# Reshaping a minibinder against ferredoxin:thioredoxin reductase

The target, a Parcubacteria ferredoxin:thioredoxin reductase (possibly just one domain): MIMAMTNDNEKIEEIIREYEEYAKKNGFSLNPNKKVAERIVKSLLEREKRFGQRYCPCRKITGNFEEDKKIICPCEFHRQEIKRNGHCLCELFVKA

The starting minibinder, 63 residues long: MKEKFKDFISKNLTEYSYPKIYLMLKKKYGVTKEEFLELVAEDLPDNEFAKEMIKEKVEKLNN

Folding the sequences together gives this model.
């Protein structure tokens, strides 16, 4: 339990590294605006703390898990959105 | 009325971004930027950054 009291900044940095690695592996990139990327990841962490999963901050949580599981980051739609629009809905991931 | 527009927003977020959905609602139903942003805010009560980002993108639209 003491470890669960560690600061959010360390967790945010860990999640950013996780998503940078994921993006590189999959042929896209994290948002190059570091301030924006950090705020998005902070929003994901807040949703994880409140709702138990890193639900996409720009999508509605319905309370029905069969629907909500589709929006756990990286969401079901992010690859299609990156290809079509150059970025996912919240803009965490962008076209390389 | 509100629920109808919120359902429209949620359904179309699988394909379109918020500015595009606003333009669709404006064209079809005359929804204003303020009305659209209020609907979005009601669906994202826990996420101030997302609301700020969506607001900036919609307000940046030409009109």
């Amino acid at each position: 339990m003491i470890m669960a009291m560690t600061n959010d900044n360390e967790k945010i940095e860990e999640i950013i590294r996780e998503y940078e690695e994921y993006a590189k592996k999959n042929g896209f990139s994290l948002n190059p605006n570091k301030k924006v990327a950090e705020r998005i990841v902070k929003s994901l962490l807040e949703r994880e703390k409140r709702f138990g999963q890193r639900y996409c901050p720009c999508r509605k949580i319905t309370g029905n898990f069969e629907e909500d599981k589709k929006i756990i980051c990286p969401c079901e739609f992010h690859r299609q959105e990156i290809k079509r629009n150059g970025h996912c809905l919240c803009e965490l991931f962008v076209k390389a | 009325m509100k629920e109808k527009f919120k359902d429209f927003i949620s359904k179309n977020l699988t394909e379109y971004s918020y500015p595009k959905i606003y333009l669709m609602l404006k064209k079809k139903y005359g929804v204003t930027k303020e009305e659209f942003l209020e609907l979005v805010a009601e669906d994202l009560p826990d996420n101030e950054f997302a609301k700020e980002m969506i607001k900036e993108k919609v307000e940046k639209l030409n009109n």

The target's site centered on a loop of Pro57, Cys58, Arg59 and Lys60, with Leu89, Cys90 and Glu91 in another loop. Surrounding helices supplied several arginines, along with Ile40, Phe51 and Phe77. Nothing was tested at the bench; all structures and binding effects here are computed predictions.

## Trial 1: Gln10 and Val50

With glutamine in place of Ser10 and valine in place of Ala50, the binder was predicted to bind better. Gln10 lay against the target's Lys60, which serine had only grazed. Val50 kept alanine's contact with the target's Cys58 and also reached Pro57, although binder Glu52 lost its salt bridge to target Arg39. Either substitution could have driven the gain, and both were carried forward.

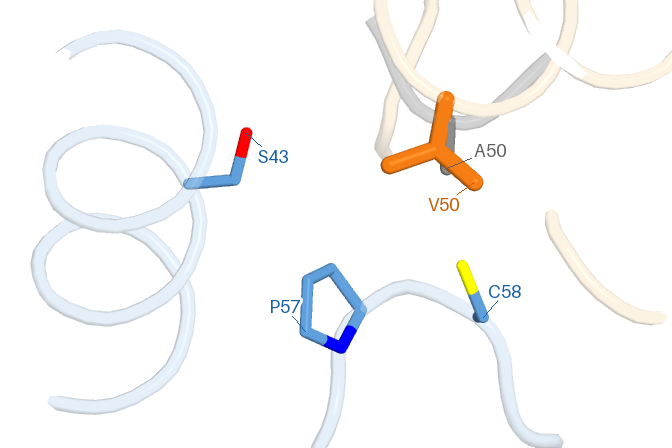
Valine in place of Ala50 near target Ser43, Pro57 and Cys58, with the old side chain gray, the new one orange and target residues blue. These views use one predicted model apiece and draw its polar contacts as dashes; a bond that most other predictions lack is treated as absent in the text.

## Trial 2: Gly13

Glycine in place of Leu13 came out behind in the prediction. Leucine had rested on the target's Leu89 and made a backbone hydrogen bond to its Arg59. The variant could not be placed reliably, so its contacts were uncertain. Glycine may have both removed a hydrophobic contact and loosened the first helix. Leu13 stayed.

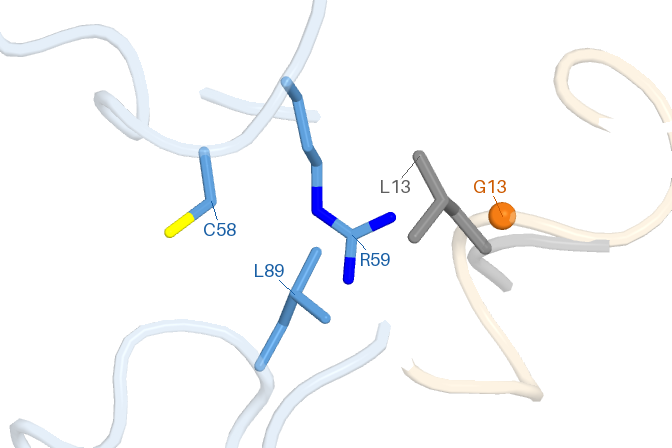
Glycine in place of Leu13, laid onto the earlier pose near target Cys58, Arg59 and Leu89.

## Trial 3: Ser47

Computed binding went up with serine in place of Asn47. In the best design so far, this loop asparagine simply leaned on the target's Pro57. Serine kept that contact and added hydrogen bonds to the proline's backbone and to target Arg47. Its short hydroxyl side chain probably fitted the polar groups there more closely, and it was kept.

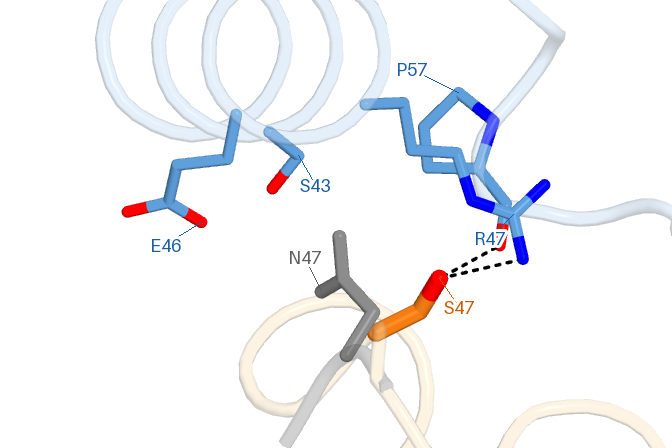
Serine in place of Asn47 near target Ser43, Arg47 and Pro57.

## Trial 4: Asn46

Asparagine in place of Asp46 was expected to reduce affinity sharply. The loop aspartate had formed a salt bridge with the target's Arg47, whereas asparagine hydrogen-bonded to Arg50 and touched Phe51. Binder Glu15 also lost a backbone hydrogen bond to target Arg84. Since the two side chains are similar in size, the missing charge was the likely cause. Asp46 remained.

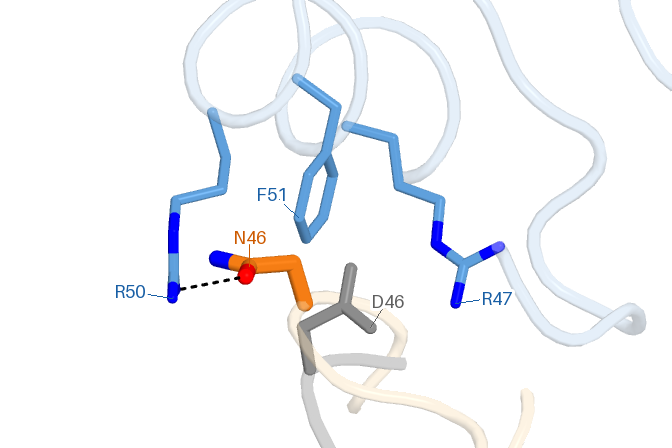
Asparagine in place of Asp46 beside target Arg47, Arg50 and Phe51.

## Trial 5: Phe44 and Gly57

Phenylalanine in place of Leu44, together with glycine in place of Lys57, was predicted to destabilize the complex greatly. The ring met the same target residues as leucine, Cys58 and Arg59, but nearby binder Ser47 lost its contacts. Glycine gave up the fourth helix's salt bridge to target Glu91. Crowding in the loop or the lost charge could have been responsible, and neither substitution was kept.

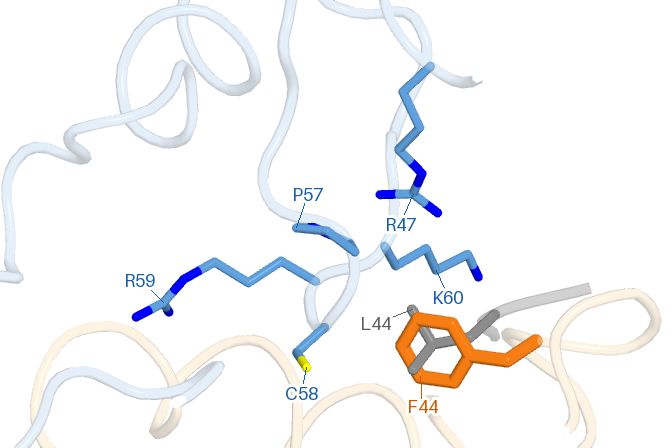
Phenylalanine in place of Leu44 near target Pro57, Cys58, Arg59 and Lys60.

## Trial 6: Asp41 and Gln57

The binder was predicted to bind worse with aspartate in place of Ala41 and glutamine in place of Lys57. Position 41 had no lasting contact with the target in either form. Neutral Gln57 only brushed the target's Glu91, so the lost salt bridge was the visible suspect, though aspartate may also have unsettled the third helix. Both were dropped.

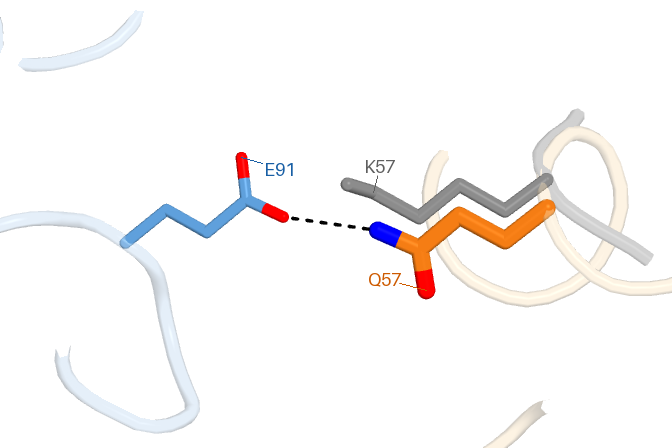
Glutamine in place of Lys57 beside target Glu91.

## Trial 7: Thr21 and Ala50

Threonine in place of Ile21, with alanine back in place of Val50, came out far ahead in the prediction. Neither residue at position 21 held onto the target, and Ala50 kept target Cys58 while releasing Pro57. Binder Ser47 retained only its hydrogen bond to that proline's backbone.

The gains lay in the first helix, where Thr14 hydrogen-bonded to the target's Arg59 and met Gln80, and Glu15 settled against Arg84. The binder may have seated itself differently, but the contacts did not show which substitution was responsible. This became the best design so far.

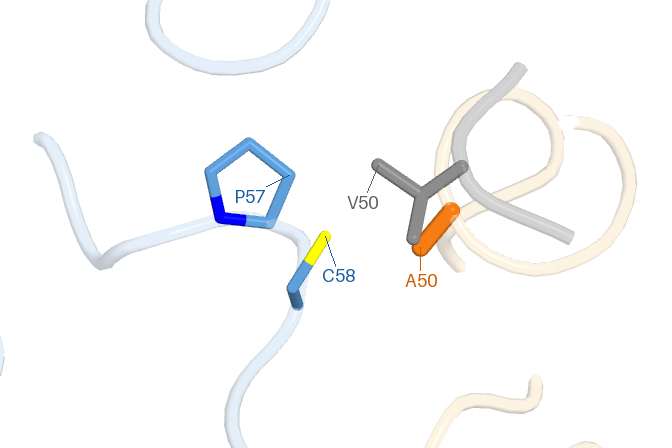
Alanine in place of Val50 near target Pro57 and Cys58.

## Trial 8: Ile14 and Asp49

Computed binding fell steeply with isoleucine in place of Thr14 and aspartate in place of Phe49. Lacking a hydroxyl, Ile14 kept the target's Phe77 but lost the Arg59 hydrogen bond and the Gln80 contact. Asp49 stayed beside target Arg39 but left hydrophobic Ile40. Salt bridges from binder Glu15 and Glu52 vanished too. Either substitution could have hurt, and both were discarded.

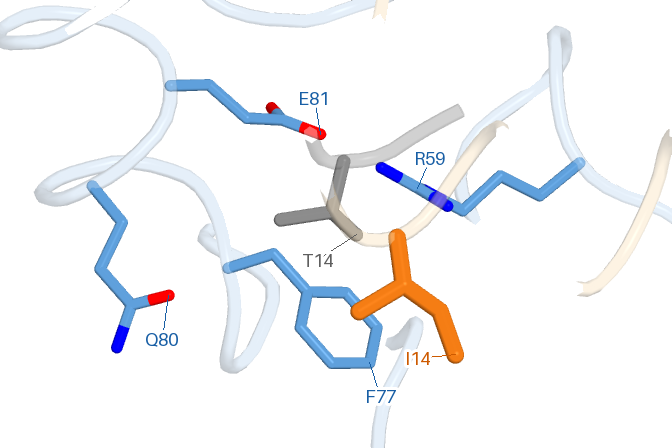
Isoleucine in place of Thr14 near target Arg59, Phe77 and Gln80.

## Trial 9: Phe50 and Ser53

Phenylalanine in place of Ala50 and serine in place of Met53 were together expected to reduce affinity. The ring spread across the target's Ile40, Ser43, Pro57, Cys58 and Cys90, while serine fell short of Cys90 and Glu91, which methionine had covered. Binder Phe49 and Glu52 lost their holds on target Ile40 and Arg39. The ring's wider reach apparently could not offset these losses, and the pair was set aside.

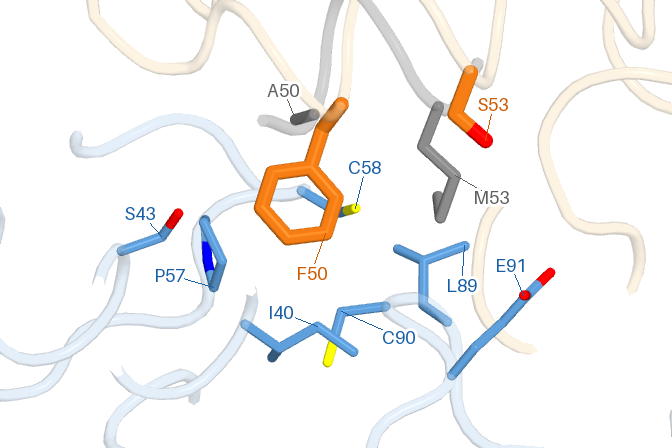
Phenylalanine in place of Ala50 and serine in place of Met53 near target Ile40, Cys58, Cys90 and Glu91.

## Trial 10: Lys3 and His15

With lysine in place of Glu3 and histidine in place of Glu15, the design came out far behind in the prediction. Position 3 stayed clear of the target. Glu15 had held the target's Arg84 through a salt bridge and a backbone hydrogen bond, but histidine only skimmed it, and binder Thr14 lost its bond to target Arg59. Losing the acid at 15 was the more direct explanation, though it was not tested alone. Both glutamates stayed.

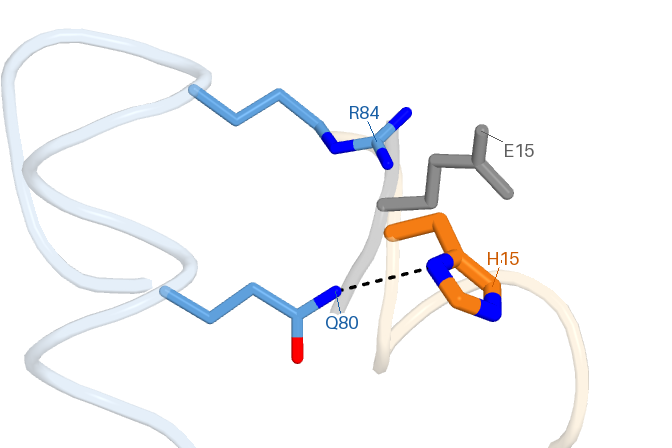
Histidine in place of Glu15 near target Gln80 and Arg84.

## Trial 11: Ile44 and Glu46

Isoleucine in place of Leu44, paired with glutamate in place of Asp46, was predicted to bind much worse. The binder shifted on the target. Ile44 left the target's Cys58 and Arg59, and Glu46 traded Arg47 and Phe51 for Arg50. Both substitutions preserved chemical character, which suggested that shape mattered in this loop. Neither was adopted.

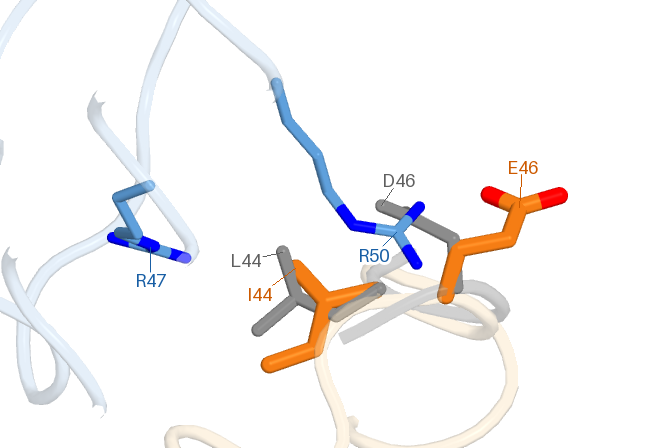
Isoleucine in place of Leu44 and glutamate in place of Asp46 near target Arg47 and Arg50, with the old binder laid onto the new pose.

## Trial 12: Tyr43

Tyrosine in place of Asp43 was predicted to destabilize the complex severely. From the third helix, aspartate had formed a salt bridge with the target's Lys60. Tyrosine still lay against the lysine but could not pair with its charge, which probably explained the drop. Asp43 was retained.

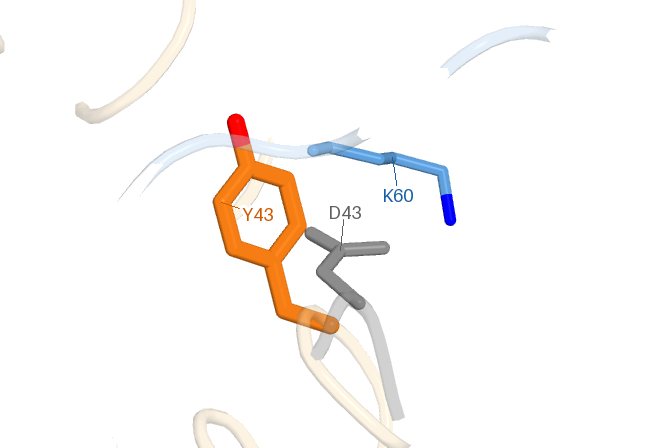
Tyrosine in place of Asp43 beside target Lys60.

## Trial 13: Glu46

On its own, glutamate in place of Asp46 lowered computed binding. It preserved the salt bridge to the target's Arg47 and the contact with Phe51, so the contacts offered no clear reason; the longer, more flexible side chain may have fitted less well. The drop was milder than in trial 11, suggesting that Ile44 had added to the damage there. Aspartate stayed.

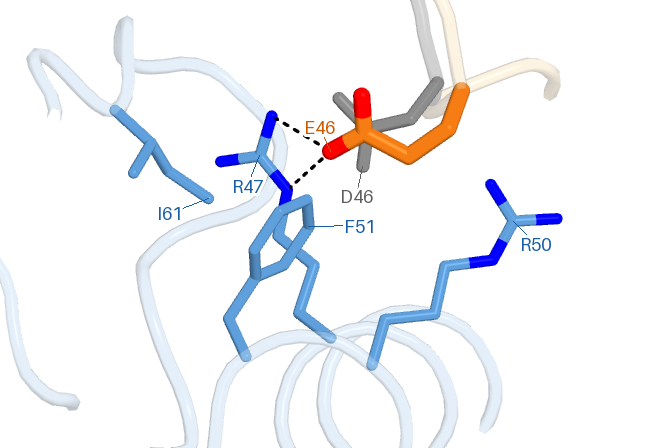
Glutamate in place of Asp46 near target Arg47, Arg50 and Phe51.

## Trial 14: Asp10 and Tyr43

Aspartate in place of Gln10, combined with tyrosine in place of Asp43, was expected to reduce affinity greatly. Tyr43 again lacked the salt bridge to the target's Lys60. Asp10 did not take over that pairing, and even lost glutamine's contact with the lysine. Tyrosine alone had already caused a large predicted loss, so aspartate's share was unclear. Neither was carried forward.

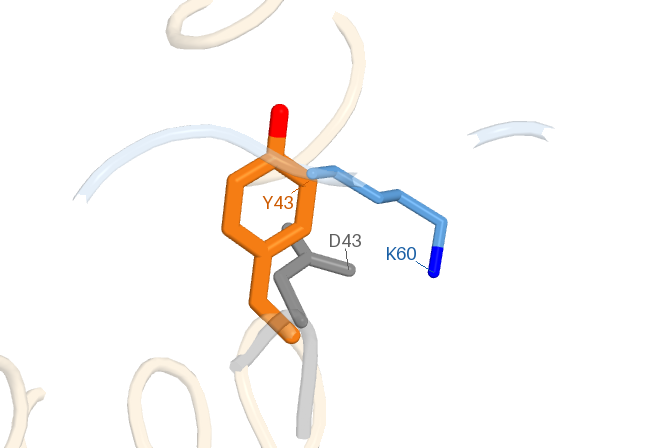
Tyrosine in place of Asp43 next to target Lys60.

## Trial 15: Tyr10 and Ile16

Computed binding dropped a long way with tyrosine in place of Gln10 and isoleucine in place of Tyr16. Tyr10 kept the target's Lys60 and added Thr62, while Ile16 lost a faint contact with Asn85. Between them, binder Thr14 let go of target Arg59 and Gln80, and Glu15 lay less snugly against Arg84. The pair may have disturbed the seating of the first helix, and it was dropped.

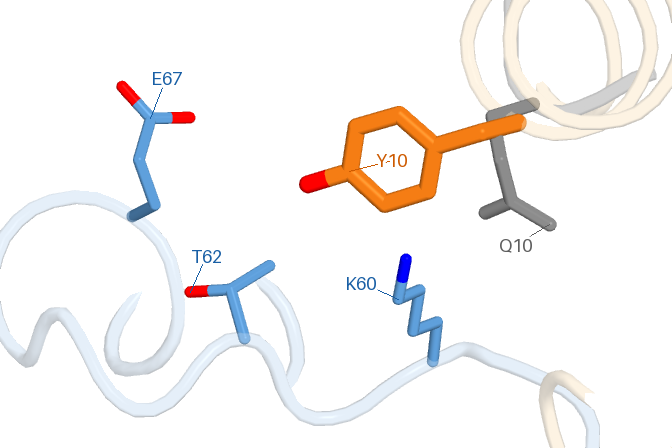
Tyrosine in place of Gln10 near target Lys60, Thr62 and Glu67.

## Trial 16: Trp18 and Asp47

A design with tryptophan in place of Tyr18 and aspartate in place of Ser47 was predicted to bind far worse. Trp18, in the second helix, touched the target's Cys58 and Leu89 but lacked tyrosine's hydrogen bond to the Cys58 backbone. Asp47 bonded to target Ser43 instead of the Pro57 backbone. Both hydroxyl bonds to the central loop thus disappeared together, a plausible cause that singled out neither substitution. Both were discarded.

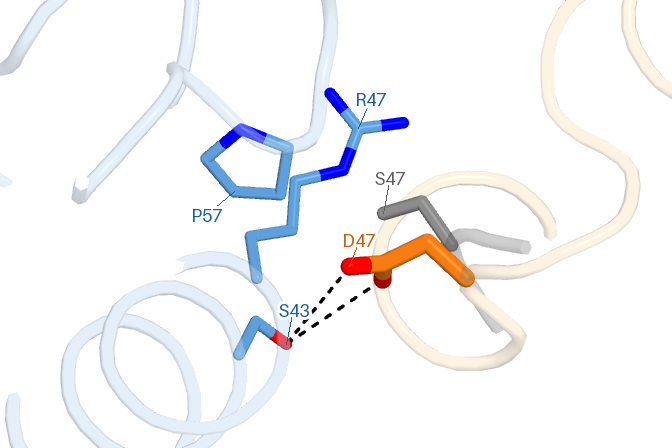
Aspartate in place of Ser47 near target Ser43, Arg47 and Pro57.

## Trial 17: Leu46 and His53

Leucine in place of Asp46, with histidine in place of Met53, fell far behind in the prediction. Leu46 abandoned the target's Arg47 for Cys58 and Arg59, and binder Leu44 lost its place there. His53 hydrogen-bonded to target Glu91 but no longer covered Cys90. The loop appeared to have rearranged without its acid, though histidine may have contributed to the loss. The best design so far stood.

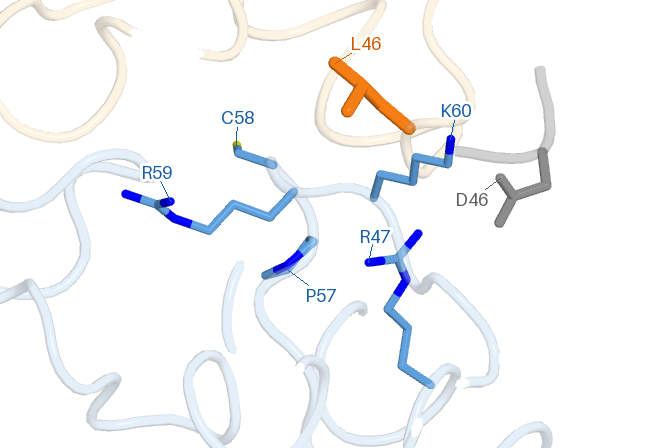
Leucine in place of Asp46 near target Arg47, Cys58 and Arg59, with the old binder laid onto the new pose.

## Trial 18: Glu20 and Ile43

Glutamate in place of Lys20 and isoleucine in place of Asp43 were predicted to destabilize the complex markedly. Position 20 never engaged the target steadily. Ile43 hardly reached the target's Lys60, and binder Thr14 lost its hold on target Arg59, Phe77 and Gln80. The broken salt bridge to Lys60 echoed the tyrosine result, though Glu20 could not be cleared. Neither was kept.

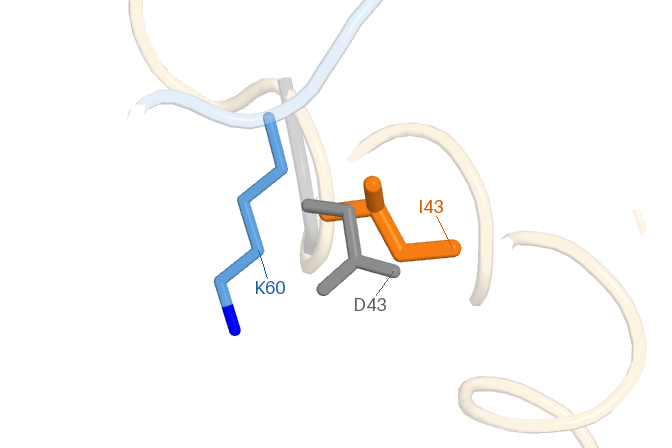
Isoleucine in place of Asp43 beside target Lys60.

## The best design

The overall best came from trial 7: MKEKFKDFIQKNLTEYSYPKTYLMLKKKYGVTKEEFLELVAEDLPDSEFAKEMIKEKVEKLNN

It carried glutamine in place of Ser10, threonine in place of Ile21 and serine in place of Asn47. It was predicted to bind far better than the start, and its interface was modelled with confidence.

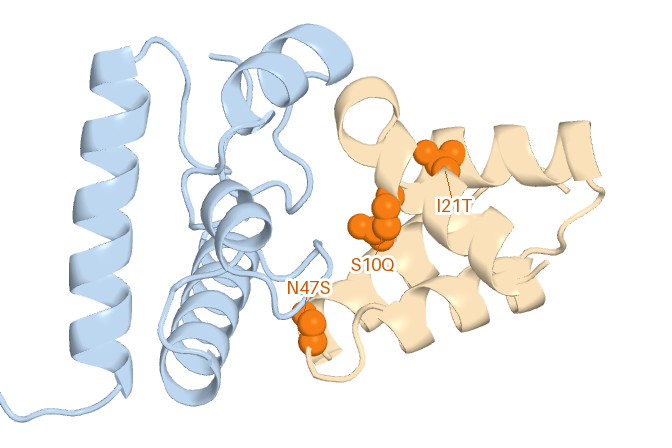
The final complex, with the target pale blue, the binder pale orange and side chains that differ from the start shown as orange spheres.

## What this target wants

The predictions favored acids facing the target's positive charges. The clearest cases were binder Asp43 against target Lys60 and binder Asp46 against target Arg47, where even glutamate fell short. Paired substitutions also pointed to binder Glu15 against target Arg84 and, with the charges reversed, binder Lys57 against target Glu91.

Along the target's central loop, the models favored hydroxyl groups: binder Ser47 for the Pro57 backbone, Tyr18 for the Cys58 backbone and Thr14 for Arg59. Only serine's benefit was isolated. Hydrophobic contact came from binder Leu13 on target Leu89, Leu44 on Cys58 and Arg59, Phe49 on Ile40, and Met53 on Cys90. The best design also had Gln10 beside target Lys60 and a small alanine at 50, though neither was tested alone.

The predictions argued against neutralizing the interface acids, putting glycine at 13 or reshaping the loop at 44 and 46. Larger side chains sometimes touched more of the target, but designs that gained those contacts while giving up established ones generally came out behind.